Substitutions in a minibinder against a phage tail assembly protein

The target was a phage tail assembly protein from Sphingomonadaceae, possibly a single domain of it.

Target sequence: MSKIDEIPDELVITLRKPVEHGGETYTELKLKEPTAGQLLEIDKHDGRAADVFSVSLIAGIPKGAIEKIGARDLIKGARYIASFLAEDPPTGVAS

Starting binder: MSLRELARWYLRQILRFARRNVEVAIIYFEQFAEKFKEYADDDDEDDLEEVIEVIERYSKYPSREVIREMIRALRRIIRRR

Predicted complex (target, then binder):
């Protein structure tokens, strides 16, 4: 069984502190496996900007709101999304 | 795949993602740790302990310092083989 099959289909993160943005209050992040198109968009960003962008894109929450969440919540979300990006090493006879 | 070849492959992935996406890099390092547990013998005990400690430290205190720690641990493993 591959590691990808162990990843839950959805991750819900309850924000340690709710954030307010654009007249809305956000209390949680709901994240799903990214589509291939979403991965293409995520690949255009680097560093913590990529973390913020990817969580914003996948959760469907404005970037300005995601910029206000706590670091541990951001990292949890970014890690869930990143888990879909890791490849397995080649198998077979090593040379 | 030898342990040395495996460590080189994972180091390459970690270096590839180190600036772009630290979470991908740490996931690769964790995957290496699981493989290393399968390959490791008594002579590898200190190296395995360091690998596990790096993962645990990042889990408690996320920081970009983990990148340097992961690279150092993998290079040490490669060098010893």
């Amino acid at each position: 069984m591959s590691k990808i099959d162990e990843i839950p289909d959805e991750l819900v993160i309850t924000l340690r502190k709710p954030v307010e943005h654009g007249g809305e209050t956000y209390t949680e992040l709901k994240l799903k496996e990214p589509t291939a198109g979403q991965l293409l968009e995520i690949d255009k960003h680097d560093g913590r900007a990529a973390d913020v962008f990817s969580v914003s894109l996948i959760a469907g929450i404005p970037k300005g709101a995601i910029e206000k969440i706590g670091a541990r919540d951001l990292i949890k979300g970014a890690r869930y999304i990143a888990s879909f990006l890791a490849e397995d090493p080649p198998t077979g006879v090593a040379s | 795949m030898s342990l040395r070849e495996l460590a080189r492959w994972y180091l390459r992935q970690i270096l590839r993602f180190a600036r772009r996406n630290v979470e991908v890099a740490i996931i690769y390092f964790e995957q290496f740790a699981e493989k290393f547990k399968e390959y490791a013998d008594d002579d590898d005990e200190d190296d395995l302990e360091e690998v596990i400690e790096v993962i645990e430290r990042y889990s408690k205190y996320p920081s970009r310092e983990v990148i340097r720690e992961m690279i150092r641990a993998l290079r040490r493993i490669i060098r010893r083989r």

All structures and binding outcomes here were predicted by computation, and none was measured.

The first round changed binder Gln31 to Trp, on helix 2, where the glutamine only grazed target Ala86 and Glu87. Predicted binding stayed about the same, and the starting design remained the running best. The tryptophan lay against target Lys3, Ala86 and Glu87, and binder Glu34 gained a salt bridge to Lys3. Binder Leu6 and Tyr28 lost their packing against target Pro89 and Glu87, respectively.

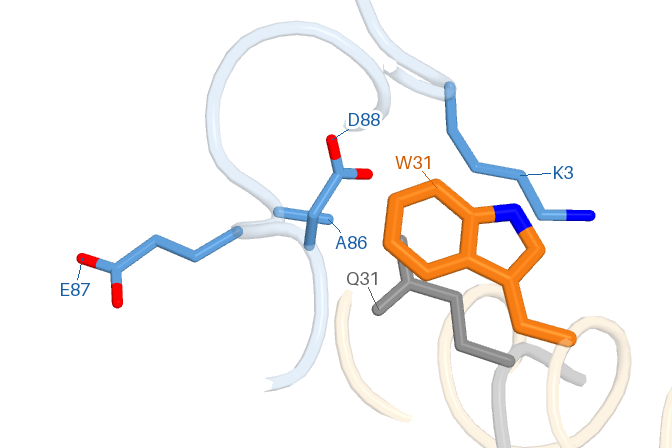
Gln31 to Trp beside target Lys3, Ala86, Glu87 and Asp88, with the old side chain gray, the new one orange and target residues blue. Throughout, dashed lines are the polar contacts of just the one model drawn; the text goes by what most predictions agree on, which may be fewer bonds.

Round two changed binder Lys35 to Asp, at a helix 2 position with no lasting target contact. This was predicted to leave binding essentially unchanged and was not kept. The aspartate formed a salt bridge with target Lys3, which binder Gln31 now also touched. An exposed charge pair competes with water, which may have limited its value here.

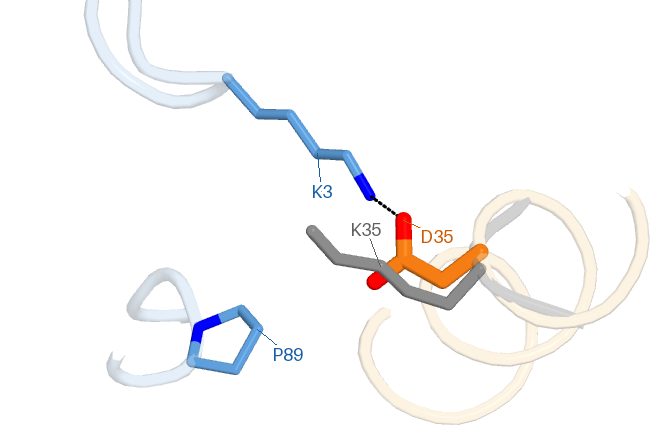
Lys35 to Asp, with target Lys3 and Pro89.

Next came binder Tyr58 to Lys, on helix 3, replacing a ring that brushed target Arg48 and Ile75. No real change in binding was predicted, so the starting design stood. The lysine brought a positive charge near target Arg79, and binder Tyr28 lost its packing against Glu87. The position was probably too peripheral to matter much.

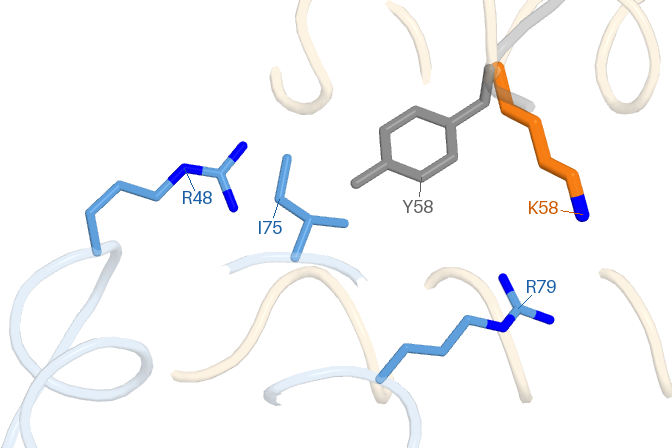
Tyr58 to Lys, with target Arg48, Ile75 and Arg79.

Round four changed binder Glu23 to Tyr, on helix 2. The glutamate formed a salt bridge with target Arg48 and rested against Ala78 and Arg79. The substitution was predicted to boost binding and became the running best. The tyrosine hydrogen-bonded to Arg48, kept the other contacts, and reached target Asp51 and Ile75. Binder Arg64 also paired with Asp51, though close to the like-charged Arg48. The ring probably covered this partly nonpolar patch better while still offering Arg48 a polar partner.

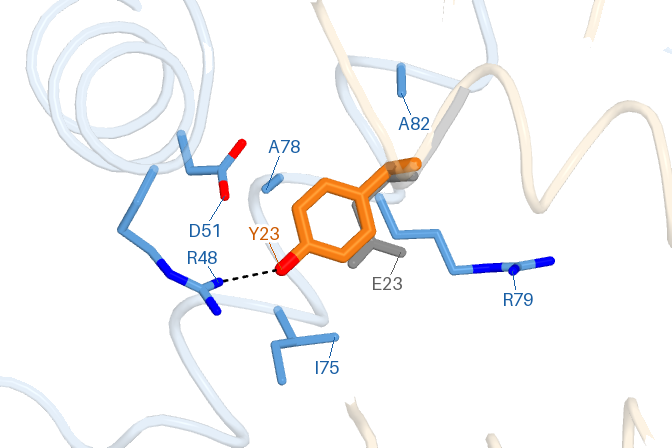
Glu23 to Tyr, with target Arg48, Asp51, Ile75, Ala78, Arg79 and Ala82.

In round five, binder Tyr28 was changed to Val. This helix 2 tyrosine lay against target Ala86 and Glu87 and hydrogen-bonded to the Glu87 backbone. Valine was predicted to diminish binding and was dropped. The complex could not be modelled reliably, but a short side chain without a hydroxyl would presumably miss that backbone.

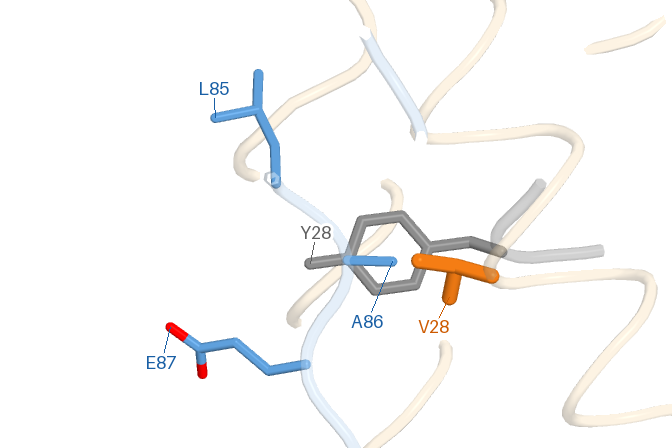
Tyr28 to Val, with target Leu85, Ala86 and Glu87.

Round six combined binder Arg19 to Leu with Tyr28 to Trp. Arg19, on helix 1, skimmed target Asp46 and Gly47, while Tyr28 held Ala86 and Glu87. The pair was predicted to diminish binding sharply and was discarded, with no dependable placement of the binder. Tryptophan is bulkier than tyrosine and lacks its hydroxyl, so it may have fitted poorly, although the two effects could not be separated.

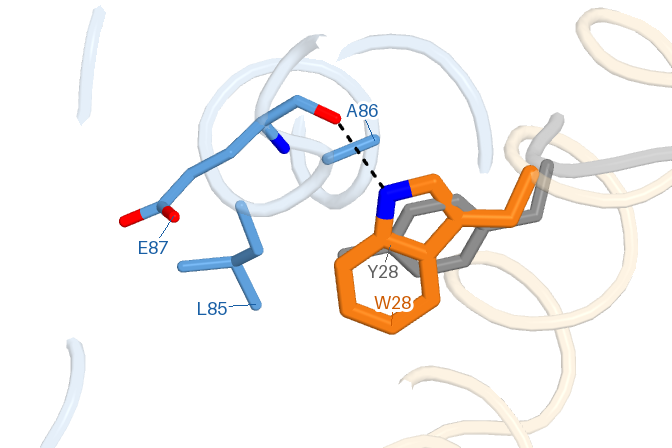
Tyr28 to Trp, with target Leu85, Ala86 and Glu87.

Round seven changed binder Trp9 to Asn, on helix 1, where the tryptophan lay along target loop residues Asp88, Pro89 and Pro90. Diminished binding was predicted, and the running best stayed. The resulting arrangement was uncertain. Prolines stack well against aromatic rings, and a small amide probably could not replace the broad face of tryptophan.

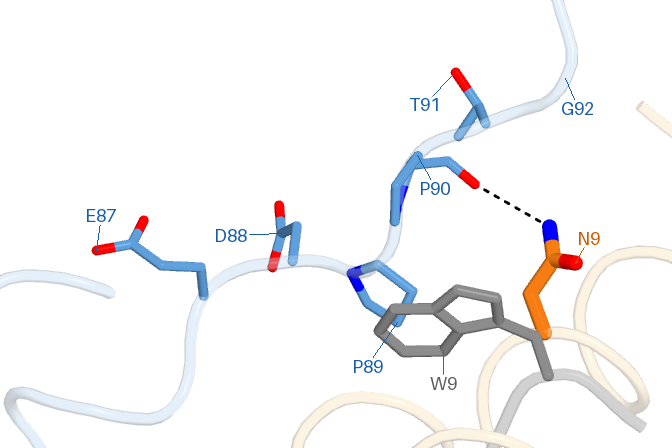
Trp9 to Asn, with the target loop from Glu87 to Gly92.

Binder Met1 to Phe followed in round eight, at the chain's tip, where methionine lightly touched target Pro90. Predicted binding held roughly steady, and the substitution was set aside. Phe1 and binder Trp9 both met target Val93, while binder Leu6 lost Pro89. A flexible end may simply have traded one nonpolar contact for another.

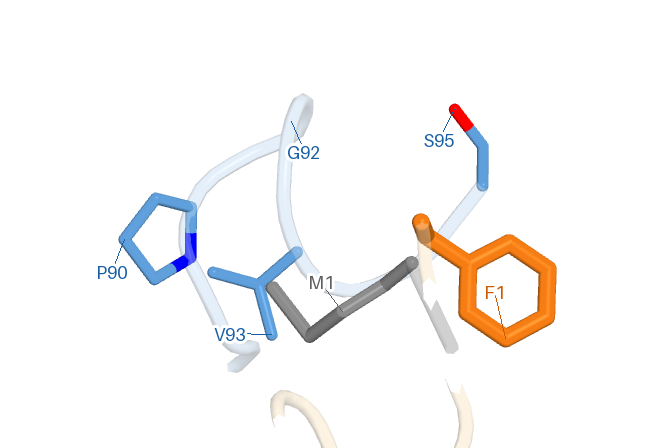
Met1 to Phe, with target Pro90, Gly92, Val93 and Ser95.

Round nine paired binder Tyr23 to Asp with Glu30 to Lys, both on helix 2. Tyr23 hydrogen-bonded to target Arg48 and covered Asp51, Ile75, Ala78 and Arg79, while Glu30 formed a salt bridge with Arg79. Together they were predicted to diminish binding greatly and were not kept. No trustworthy complex emerged. Aspartate would remove the ring and put negative charge near Asp51, and lysine could repel Arg79, so either might have been responsible.

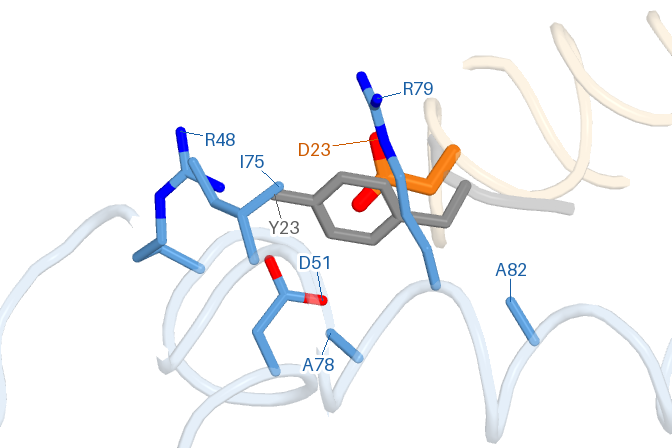
Tyr23 to Asp, with target Arg48, Asp51, Ile75, Ala78, Arg79 and Ala82.

Round ten changed binder Tyr10 to Gly and Ile27 to Met. Tyr10, on helix 1, rested on target Pro89, and Ile27, on helix 2, sat against Arg79, Ala82 and Ser83. A large loss of binding was predicted, leaving the running best in place and the binder's position unresolved. Glycine could have loosened helix 1, and flexible methionine could have fitted less snugly than isoleucine, but neither was tested alone.

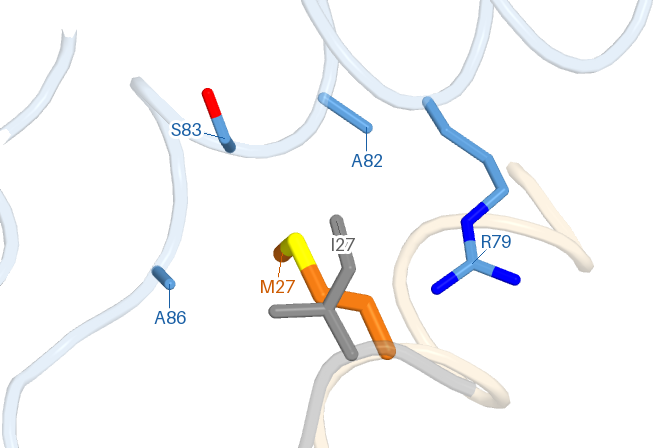
Ile27 to Met, with target Arg79, Ala82, Ser83 and Ala86.

In round eleven, binder Val22 to Ile accompanied Ile27 to Thr, both on helix 2. Val22 had no persistent target contact, whereas Ile27 met Arg79, Ala82 and Ser83. This combination was predicted to diminish binding and was dropped. Without a reliable model, the smaller, more polar threonine was a plausible cause, though Ile22 might have disturbed the binder's own packing.

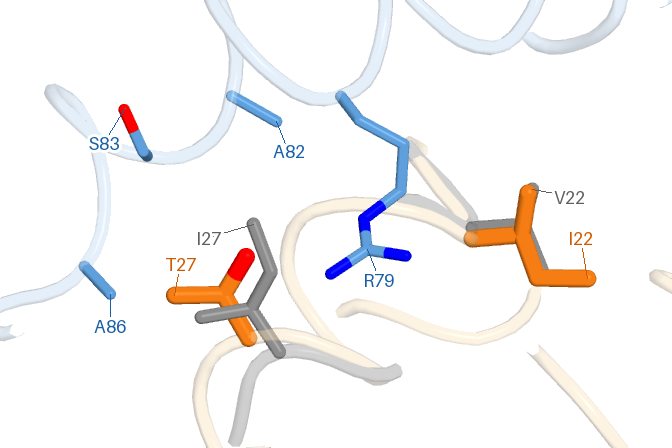
Ile27 to Thr and Val22 to Ile, with target Arg79, Ala82, Ser83 and Ala86.

Round twelve changed binder Arg19 to Thr and Tyr58 to Leu. The arginine grazed target Asp46 and Gly47, and the tyrosine grazed Ile75. The prediction showed little difference in binding, and neither was kept. Thr19 still brushed Gly47, and Leu58 had no lasting target contact. Binder Lys35 lost a contact with target Pro89, and binder Arg64 left Asp51 and Arg48. Both substituted positions appeared marginal.

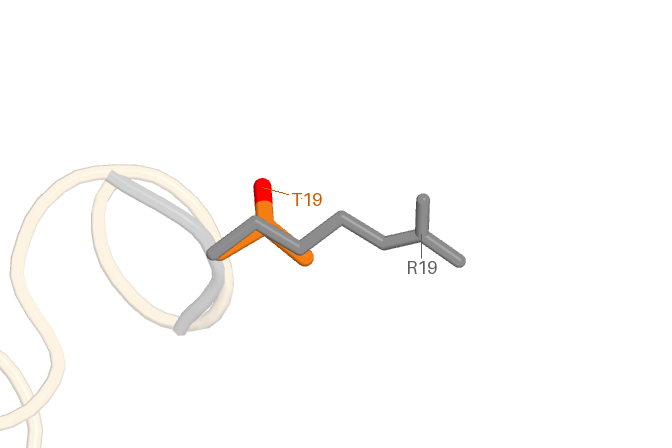
Arg19 to Thr, with no target residue near enough to be drawn.

Round thirteen changed binder Tyr10 to Gln, replacing the ring that rested on target Pro89. Binding was predicted to be about the same, so the running best stood. Glutamine only skimmed Pro89, and binder Lys35 and Arg64 lost the same contacts as in the previous round. Binder Met1 gained target Pro90, and binder Ile27 gained Ala86. The ring therefore seemed dispensable, at least with a helix-friendly replacement.

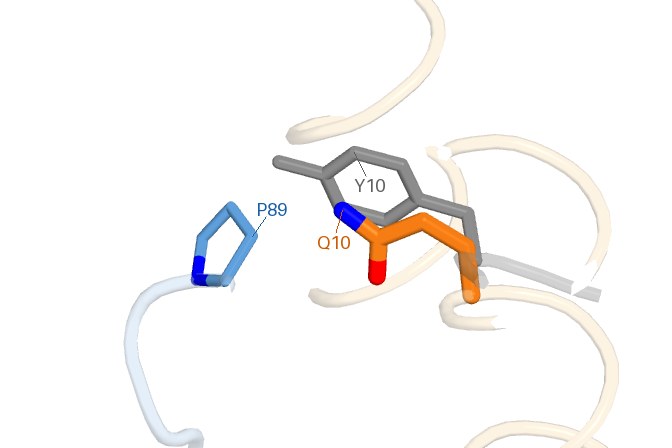
Tyr10 to Gln, with target Pro89.

Round fourteen joined binder Trp9 to Tyr with Val24 to Arg. Trp9 lined target Asp88, Pro89 and Pro90, and Val24, on helix 2, nestled against Ala82 and Leu85. The pair was predicted to diminish binding severely and was discarded. The modelled placement was unreliable. A long, charged arginine would probably suit that nonpolar spot badly, and the smaller ring at position 9 may also have cost contact.

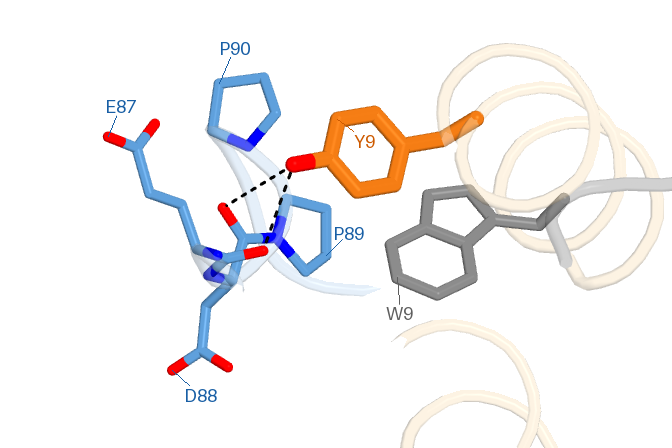
Trp9 to Tyr, with target Glu87, Asp88, Pro89 and Pro90.

Round fifteen combined binder Phe17 to Trp with Lys35 to Asp. Phe17, on helix 1, had no consistent target contact, and Lys35 now lay against target Pro89. The pair was predicted to boost binding greatly and became the running best. Trp17 reached target Leu85, and Asp35 formed a salt bridge with Lys3. Binder Tyr23 added a hydrogen bond to target Asp51, Met1 met Pro90, and Gln31 met Lys3. Binder Arg20 lost its links to target Asp46 and Gly47, while Arg64 moved away from Arg48. New nonpolar contact and better charge pairing may both have helped. Asp35 alone had made little difference in round two, but that design lacked Tyr23, so Trp17 could not be given sole credit.

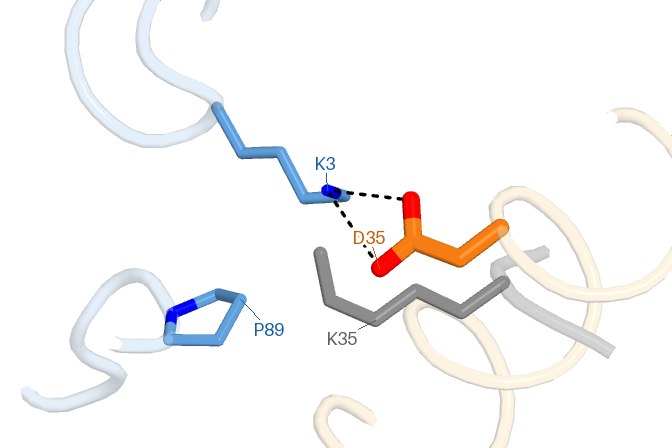
Lys35 to Asp, with target Lys3 and Pro89.

Round sixteen changed binder Gln31 to Trp, with the glutamine now resting on target Lys3. This was predicted to boost binding strongly, giving a new running best. The tryptophan lay against target Lys3 and Ala86. Binder Glu34 paired with Lys3, though near the like-charged Glu6, and binder Tyr23 reached target Ala82. Binder Leu6 and Tyr28 again lost packing against Pro89 and Glu87. These shifts resembled those of round one, so contacts alone did not explain the different outcome. Perhaps the intervening substitutions had seated the binder so that the ring could contribute.

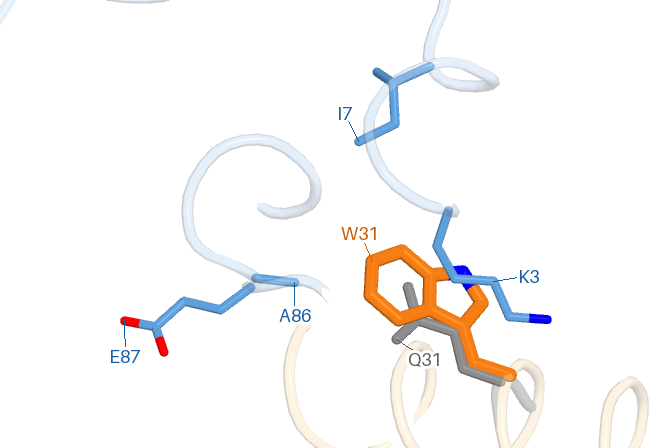
Gln31 to Trp, with target Lys3, Ile7, Ala86 and Glu87.

That design was the best overall, with a confidently modelled interface and far better predicted binding than the start. It carried Phe17 to Trp, Glu23 to Tyr, Gln31 to Trp and Lys35 to Asp.

Final binder: MSLRELARWYLRQILRWARRNVYVAIIYFEWFAEDFKEYADDDDEDDLEEVIEVIERYSKYPSREVIREMIRALRRIIRRR

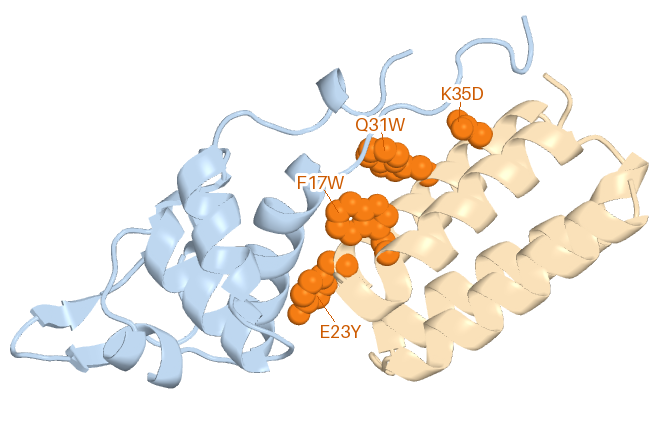
The whole final complex, with the target pale blue, the binder pale orange and side chains that differ from the start as orange spheres.

The predictions favored an interface carried mainly by binder helix 2. It needed tyrosine at 23, offering a ring and hydroxyl to the patch around target Arg48, Asp51 and Ile75, and tyrosine at 28 to reach the Glu87 backbone. The best design kept branched, nonpolar Val24 and Ile27 against the target helix spanning Arg79 to Leu85, with Glu30 facing Arg79. On helix 1, the predictions favored Trp9 against the target's prolines. They also favored Trp17 at target Leu85 together with Asp35 at Lys3 and, with these and Tyr23 present, Trp31 beside Lys3 and Ala86.

Binder positions 1, 10, 19 and 58 tolerated some substitutions without predicted gain. The clearest changes to avoid were small side chains at 9 or 28. On the weaker evidence of paired substitutions, the predictions also disfavored aspartate at 23, positive charge at 24 or 30, glycine at 10, tryptophan at 28 and replacement of Ile27.